Biochemist: A tryptophan stands out in the mostly helical site on this tetratricopeptide repeat protein from Lactobacillales. We start from an 89-residue minibinder.

Target sequence: MDEKLRQAWQLFSEGQVAQAKKLVAADFNLLTCEDDQLLNFMGYVKLVEQDYEGAIQIYQRLLTVAKKQSANELEHIAWHQLAMVYREIKQYEQALILIEKERTIIEHYFADDSLKKSSQ

Starting binder: MSKRKFLILVVAKAYPEILDAVKEAIKAEDGEVEKTILGYKVKAKRYEDGDYYNVTVEIENDKGDKPAILVRVFKELASNPAYYHVLYA

Folding the sequences together gives this model.
Amino acid sequence: MDEKLRQAWQLFSEGQVAQAKKLVAADFNLLTCEDDQLLNFMGYVKLVEQDYEGAIQIYQRLLTVAKKQSANELEHIAWHQLAMVYREIKQYEQALILIEKERTIIEHYFADDSLKKSSQ
Amino acid sequence: MSKRKFLILVVAKAYPEILDAVKEAIKAEDGEVEKTILGYKVKAKRYEDGDYYNVTVEIENDKGDKPAILVRVFKELASNPAYYHVLYA
Repeated sequence: MDEKLRQAWQLFSEGQVAQAKKLVAADFNLLTCEDDQLLNFMGYVKLVEQDYEGAIQIYQRLLTVAKKQSANELEHIAWHQLAMVYREIKQYEQALILIEKERTIIEHYFADDSLKKSSQ
Repeated sequence: MSKRKFLILVVAKAYPEILDAVKEAIKAEDGEVEKTILGYKVKAKRYEDGDYYNVTVEIENDKGDKPAILVRVFKELASNPAYYHVLYA
């Protein structure tokens, strides 16, 4: 799946959304999917197709999966992608609420010195 | 650190520099920009999808992994990074 998803993102970036979907969507089921990478891809496909309700549902599923796994990086991605959908439909107050949830995770769980420093 | 966490941290800590690389890739004749940001190699590559630009931004970690974001923007608004749609891919 990882290589297929990389190929799907490449096709997507080139504007070949239908071809990208064919690579990965055969077994996609919103109600049962726990594959965070597939959820993320399918959510953005829905957004680009202007199926905003579908995009929200998928990213809400990603958020549920992230919380079930206690996976802060997935939760951050889910909040970020949800905020992006609300920004697209011009619900800016809701988008700001979701961006704040994203920021909170970054400030608490990613504020460390694990990144390499620039040589000084 | 996982590729996903690494990508999130670099983008969060160097967001203006990441968006500048996207803007540069949009302007570049061949659509490609390579930079060093926070000491990591960053490659931005522009693609076109109808009225949109899609720009992939690969950020190489110390293990040679190249996690990426996708930035999408309406071509008419591409000069203003405030309109860039940043997606963790």

Structural biologist: That is the target's Trp9. Every structure and binding outcome we discuss is computed, not measured.

Biochemist: The first step is Lys13Leu, in the binder's first helix.

Structural biologist: The predicted effect is strongly negative. Lys13 has no stable target contact, so the contacts don't explain why the variant cannot be placed reliably.

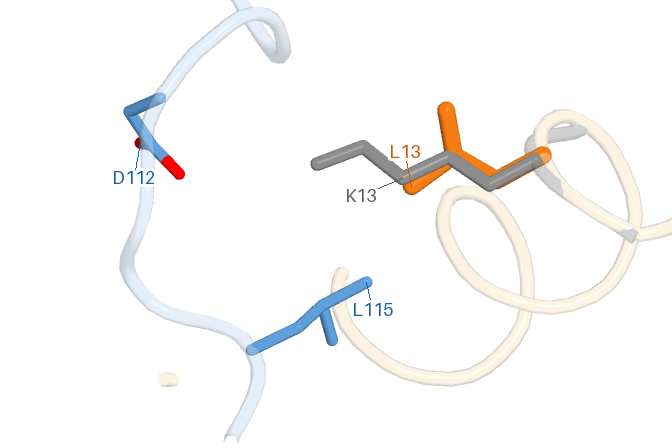
Lys13Leu overlaid on the earlier pose near target Asp112 and Leu115, with the old side chain gray, the new orange and target residues blue. The close-ups each come from a single predicted structure, whose polar contacts are dashed; the text goes by what most predictions agree on, which may be fewer bonds.

Biochemist: What about Leu38Gln, in a loop, with Tyr88Asp in strand five?

Structural biologist: Binding is predicted to diminish sharply, and the pose becomes uncertain. Leu38 has no regular partner, but Tyr88 lies against target His76, Ile77 and His80, with backbone hydrogen bonds to Asn40 and Gln81. A short, charged aspartate plausibly cannot replace that ring, though neither edit is isolated.

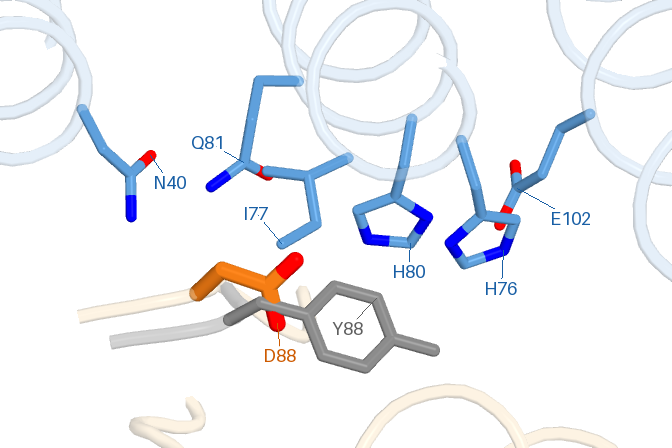
Tyr88Asp overlaid on the earlier pose, with target His76, Ile77 and His80.

Biochemist: And His85Trp, in the same strand?

Structural biologist: It is far less likely to bind, by the model. His85 rests against target Leu47 and Met84, while the variant finds no dependable position. The larger ring may not fit.

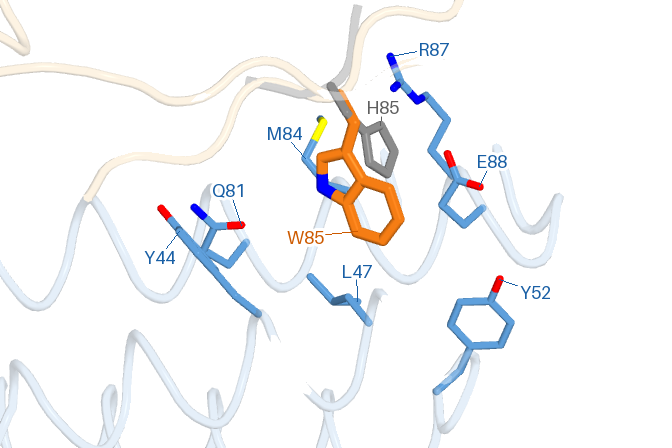
His85Trp with target Leu47, Met84 and Arg87.

Biochemist: Take Arg4Lys in the first helix with Ala82His in a loop.

Structural biologist: The pair is predicted to be very harmful, leaving the placement unresolved. Arg4 forms a salt bridge with target Asp36 and touches Glu73, Leu74 and Ile77; Ala82's backbone bonds to target Arg87. Lysine keeps the charge without arginine's flat, branched tip, but either edit could be responsible.

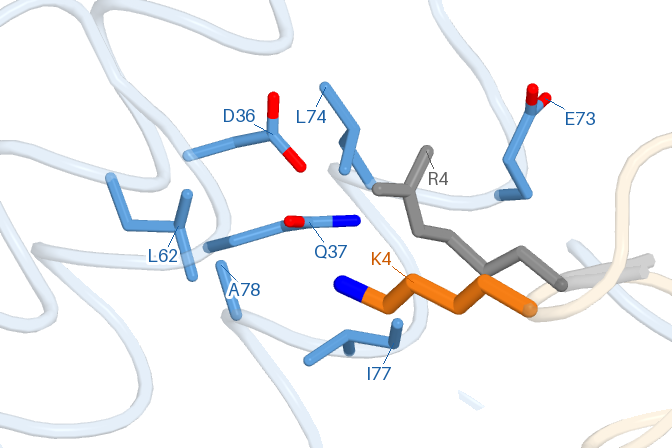
Arg4Lys overlaid on the earlier pose, with target Asp36, Glu73 and Ile77.

Biochemist: How does Tyr40Gln, in strand two, fare?

Structural biologist: It is predicted to boost binding and becomes the current lead. Neither side chain holds a steady target contact, so the interface offers no explanation.

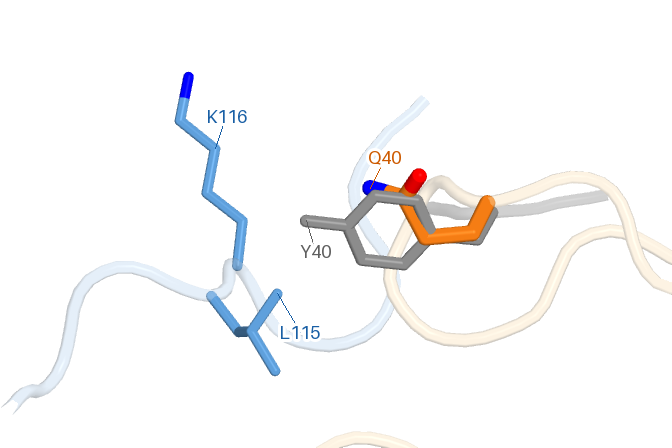
Tyr40Gln with target Leu115 and Lys116.

Biochemist: On that lead, what about Arg4Gln with Asp49Glu in strand two?

Structural biologist: The predicted effect is heavily negative, with no trustworthy pose. Neutral glutamine cannot form Arg4's salt bridge to target Asp36, and glutamate lengthens a side chain lying against target Gly15. Either could matter.

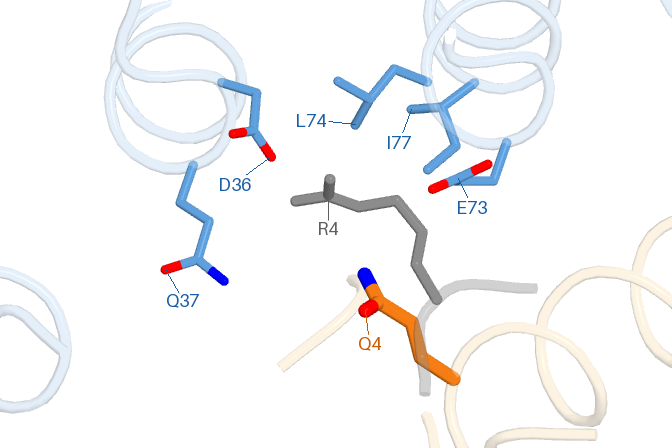
Arg4Gln with target Asp36, Glu73 and Ile77.

Biochemist: What does Tyr47Leu do in strand two?

Structural biologist: By the model, it is much less likely to bind, and its placement is unclear. Tyr47 hydrogen bonds to target Gln10 and covers Ser13 and Glu14. Leucine offers neither a polar group nor a flat ring, and this polar patch probably favors both.

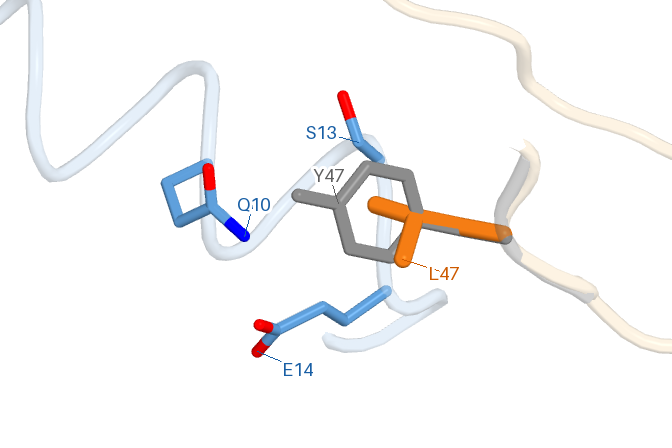
Tyr47Leu overlaid on the earlier pose, with target Gln10, Ser13 and Glu14.

Biochemist: Consider Lys13Ile with Leu38Glu.

Structural biologist: Together they are predicted to diminish binding greatly, with no settled pose. In the current lead, Lys13 only grazes target Asp113 and Leu115, and Leu38 brushes Lys116, Ser118 and Ser119. Such faint contacts explain little, although both hydrophobic replacements of Lys13 accompany large losses.

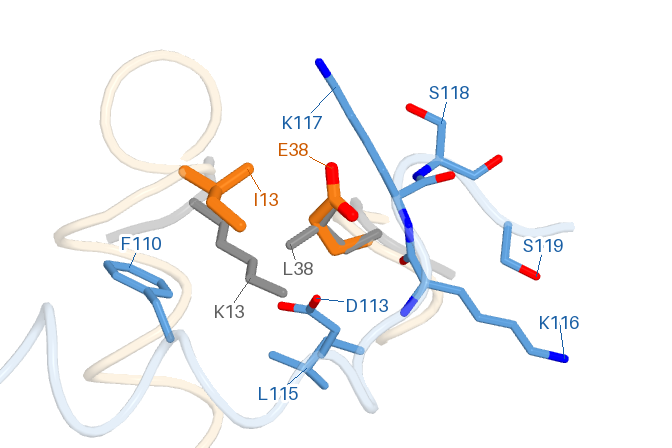
Lys13Ile and Leu38Glu overlaid on the earlier pose, with target Asp113, Leu115 and Lys116.

Biochemist: What about Leu38Tyr with Ala89Met at the binder's C-terminus?

Structural biologist: The predicted effect is positive, and both enter the current lead. Tyr38 makes no lasting contact. Met89 meets target Trp9 as alanine does, perhaps covering more of the ring with its long, flexible side chain. Binder Ser2 also gains a hydrogen bond to target Glu73, and His85 one to target Met84's backbone. This step cannot apportion the credit.

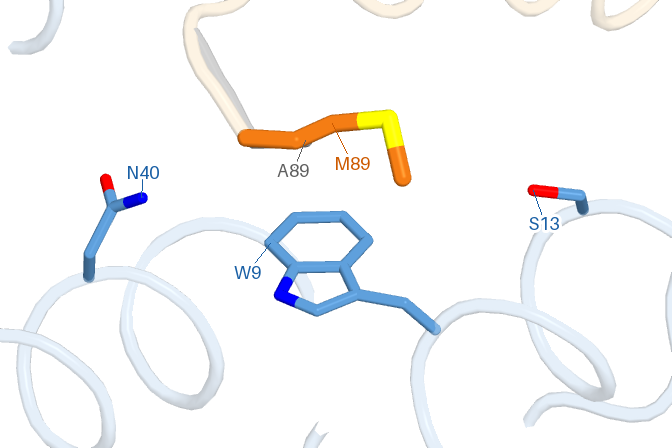
Ala89Met with target Trp9, Ser13 and Asn40.

Biochemist: And Leu9Tyr, in the first helix, with Asp49Ala?

Structural biologist: That combination is predicted to be harmful. Leu9 touches target Phe110 and Leu115; tyrosine keeps Leu115 and hydrogen bonds to Asp113, but leaves Phe110. Ala49 merely skims target Gly15, where aspartate sits snugly. The lost packing may outweigh the new polar contacts, which include a bond from Met89's backbone to target Asn40.

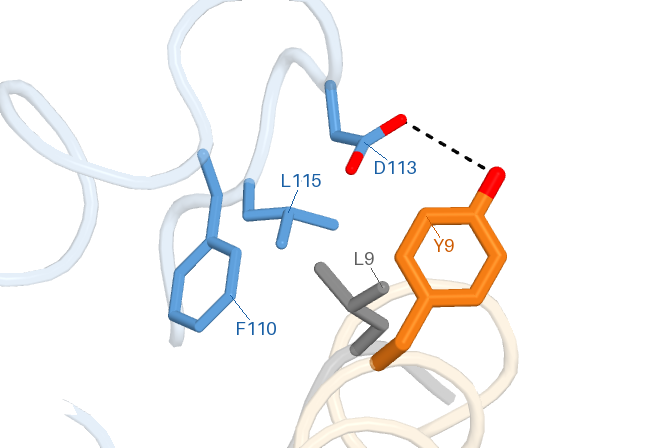
Leu9Tyr with target Phe110, Asp113 and Leu115.

Biochemist: How about Leu87Val, in strand five?

Structural biologist: This design is more likely to bind, by the model, and becomes the current lead. Valine keeps leucine's contact with target Tyr44 and trades Gln81 for Met84. Binder Lys5 gains a salt bridge to target Asp113, while the hydrogen bonds from His85 to target Met84 and from Tyr88 to target Gln81 disappear. Compact, beta-branched valine suits strands and may seat this one better.

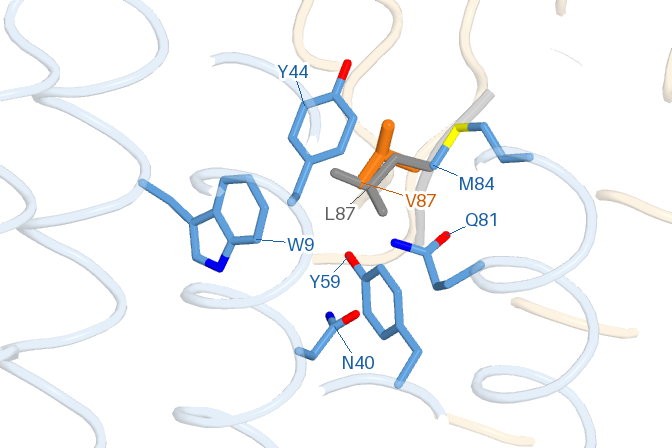
Leu87Val with target Tyr44, Gln81 and Met84.

Biochemist: Take Arg4Gln again, with Met89Glu.

Structural biologist: A steep fall in binding is predicted, and the pose is unreliable. The pair removes the charge facing target Asp36 and puts a carboxylate where methionine meets target Trp9. Both look unfavorable, but their effects cannot be separated.

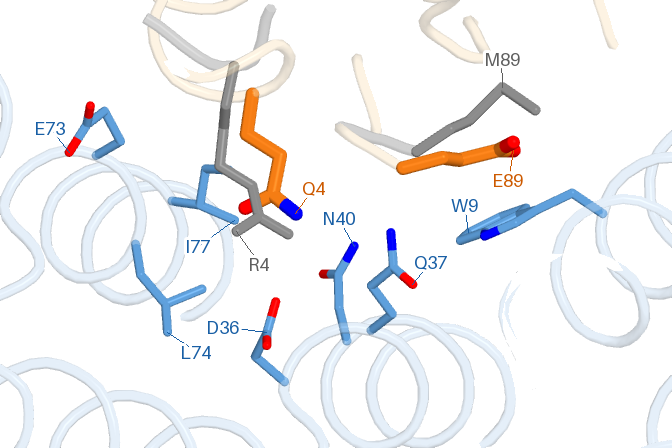
Arg4Gln and Met89Glu overlaid on the earlier pose, with target Asp36 and Trp9.

Biochemist: What happens with Leu9Phe and Tyr47His?

Structural biologist: The predicted effect is negative. Phe9 keeps target Leu115 but loses Phe110, as tyrosine does. His47 still covers target Ser13 and Glu14, without the hydrogen bond to Gln10. Binder Ser2 also loses its bond to target Glu73. Either edit might account for the decline.

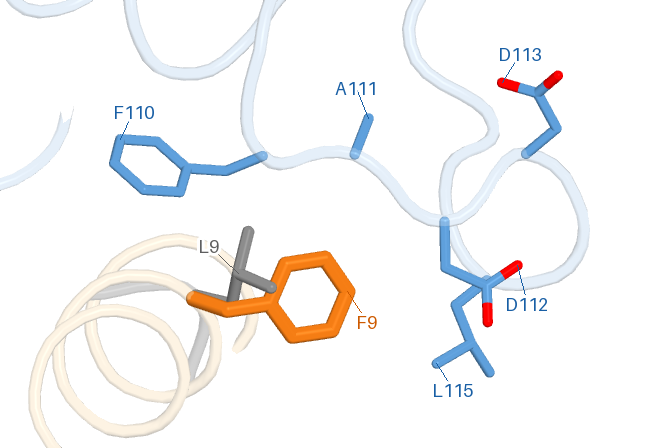
Leu9Phe with target Phe110 and Leu115.

Biochemist: And reverting the loop with Tyr38Leu?

Structural biologist: That is predicted to be harmless but no better, so the current lead stays. Tyrosine only brushes target Leu115, Ser118 and Ser119, and leucine has no steady partner. Elsewhere, Lys5's salt bridge goes and Tyr88's backbone bond to target Gln81 returns. The tie hints that Met89 contributes more than Tyr38 to their joint gain.

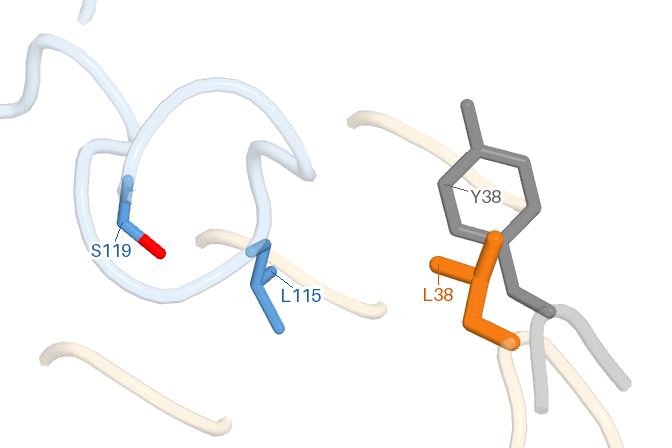
Tyr38Leu with target Leu115 and Ser119.

Biochemist: Suppose Tyr38Leu comes with Val86His, in strand five.

Structural biologist: The pair is predicted to be helpful, and both join the current lead. Leu38 again has no stable contact. His86 keeps valine's backbone hydrogen bond to target His80 and adds a side-chain hydrogen bond and packing against it. Since the reversion alone is neutral, the gain points to histidine, whose polar ring can do both jobs.

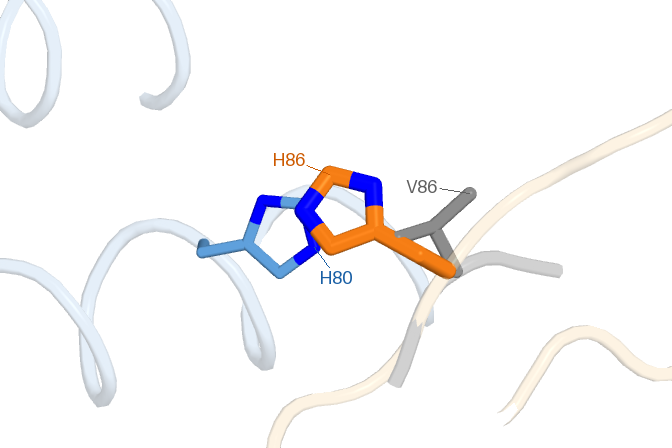
Val86His with target His80.

Biochemist: What about Ser2Asn, in the N-terminal loop?

Structural biologist: The predicted effect is neutral, and serine stays. Both small polar side chains hydrogen bond to target Glu73, which probably explains the tie.

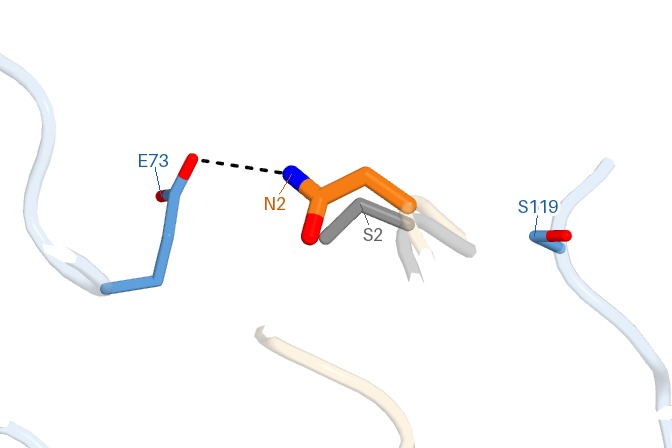
Ser2Asn with target Glu73 and Ser119.

Biochemist: And Tyr47Ser with Arg72Lys, in strand four?

Structural biologist: By the model, binding is far less likely, and no convincing pose emerges. Serine has a hydroxyl but lacks tyrosine's reach toward target Gln10, Ser13 and Glu14. That fits the loss with leucine, although replacing Arg72, which lies against target Val48, may contribute.

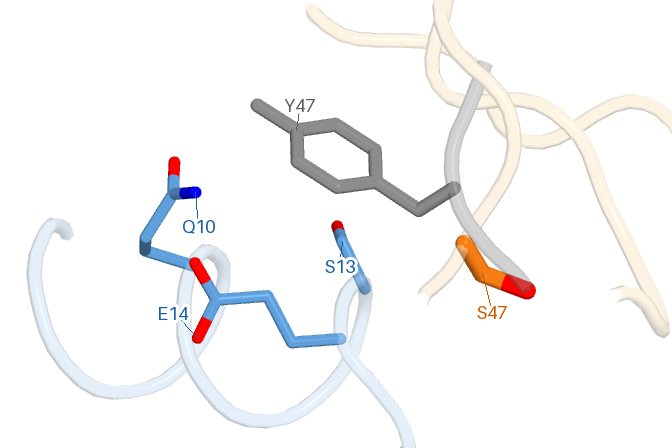
Tyr47Ser overlaid on the earlier pose, with target Gln10, Ser13 and Glu14.

Biochemist: Which design comes out best overall?

Structural biologist: The one carrying Tyr40Gln, Val86His, Leu87Val and Ala89Met, with Leu38 restored. It is predicted to be far more likely to bind than the start, and its modelled interface is confident.

Final binder: MSKRKFLILVVAKAYPEILDAVKEAIKAEDGEVEKTILGQKVKAKRYEDGDYYNVTVEIENDKGDKPAILVRVFKELASNPAYYHHVYM

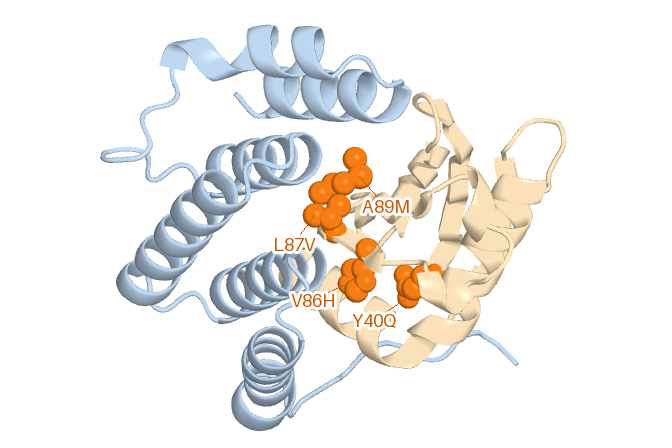
The final complex, with the target pale blue, the binder pale orange and side chains that differ from the start as orange spheres.

Biochemist: So what does this target want from a binder?

Structural biologist: The predictions favor a closely fitted terminal strand: histidine rather than tryptophan at 85, His86 bonding to target His80, compact Val87 against target Tyr44 and Met84, aromatic Tyr88 over target His76 and Ile77, and hydrophobic Met89 on target Trp9.

In the binder's first helix, they favor Arg4 facing target Asp36, with aliphatic Ile8 and Leu9 against target Phe110. A small polar residue at binder position 2 serves target Glu73, and binder Tyr47 supplies a ring and a hydrogen bond around target Gln10. Gln40 is favored without an evident interface reason.

The clearest things to avoid are leucine at binder positions 13 and 47 and extra bulk at 85. Replacing Arg4, putting aromatics at 9 or placing acids at 88 and 89 also looks unfavorable, though that evidence comes only from paired edits.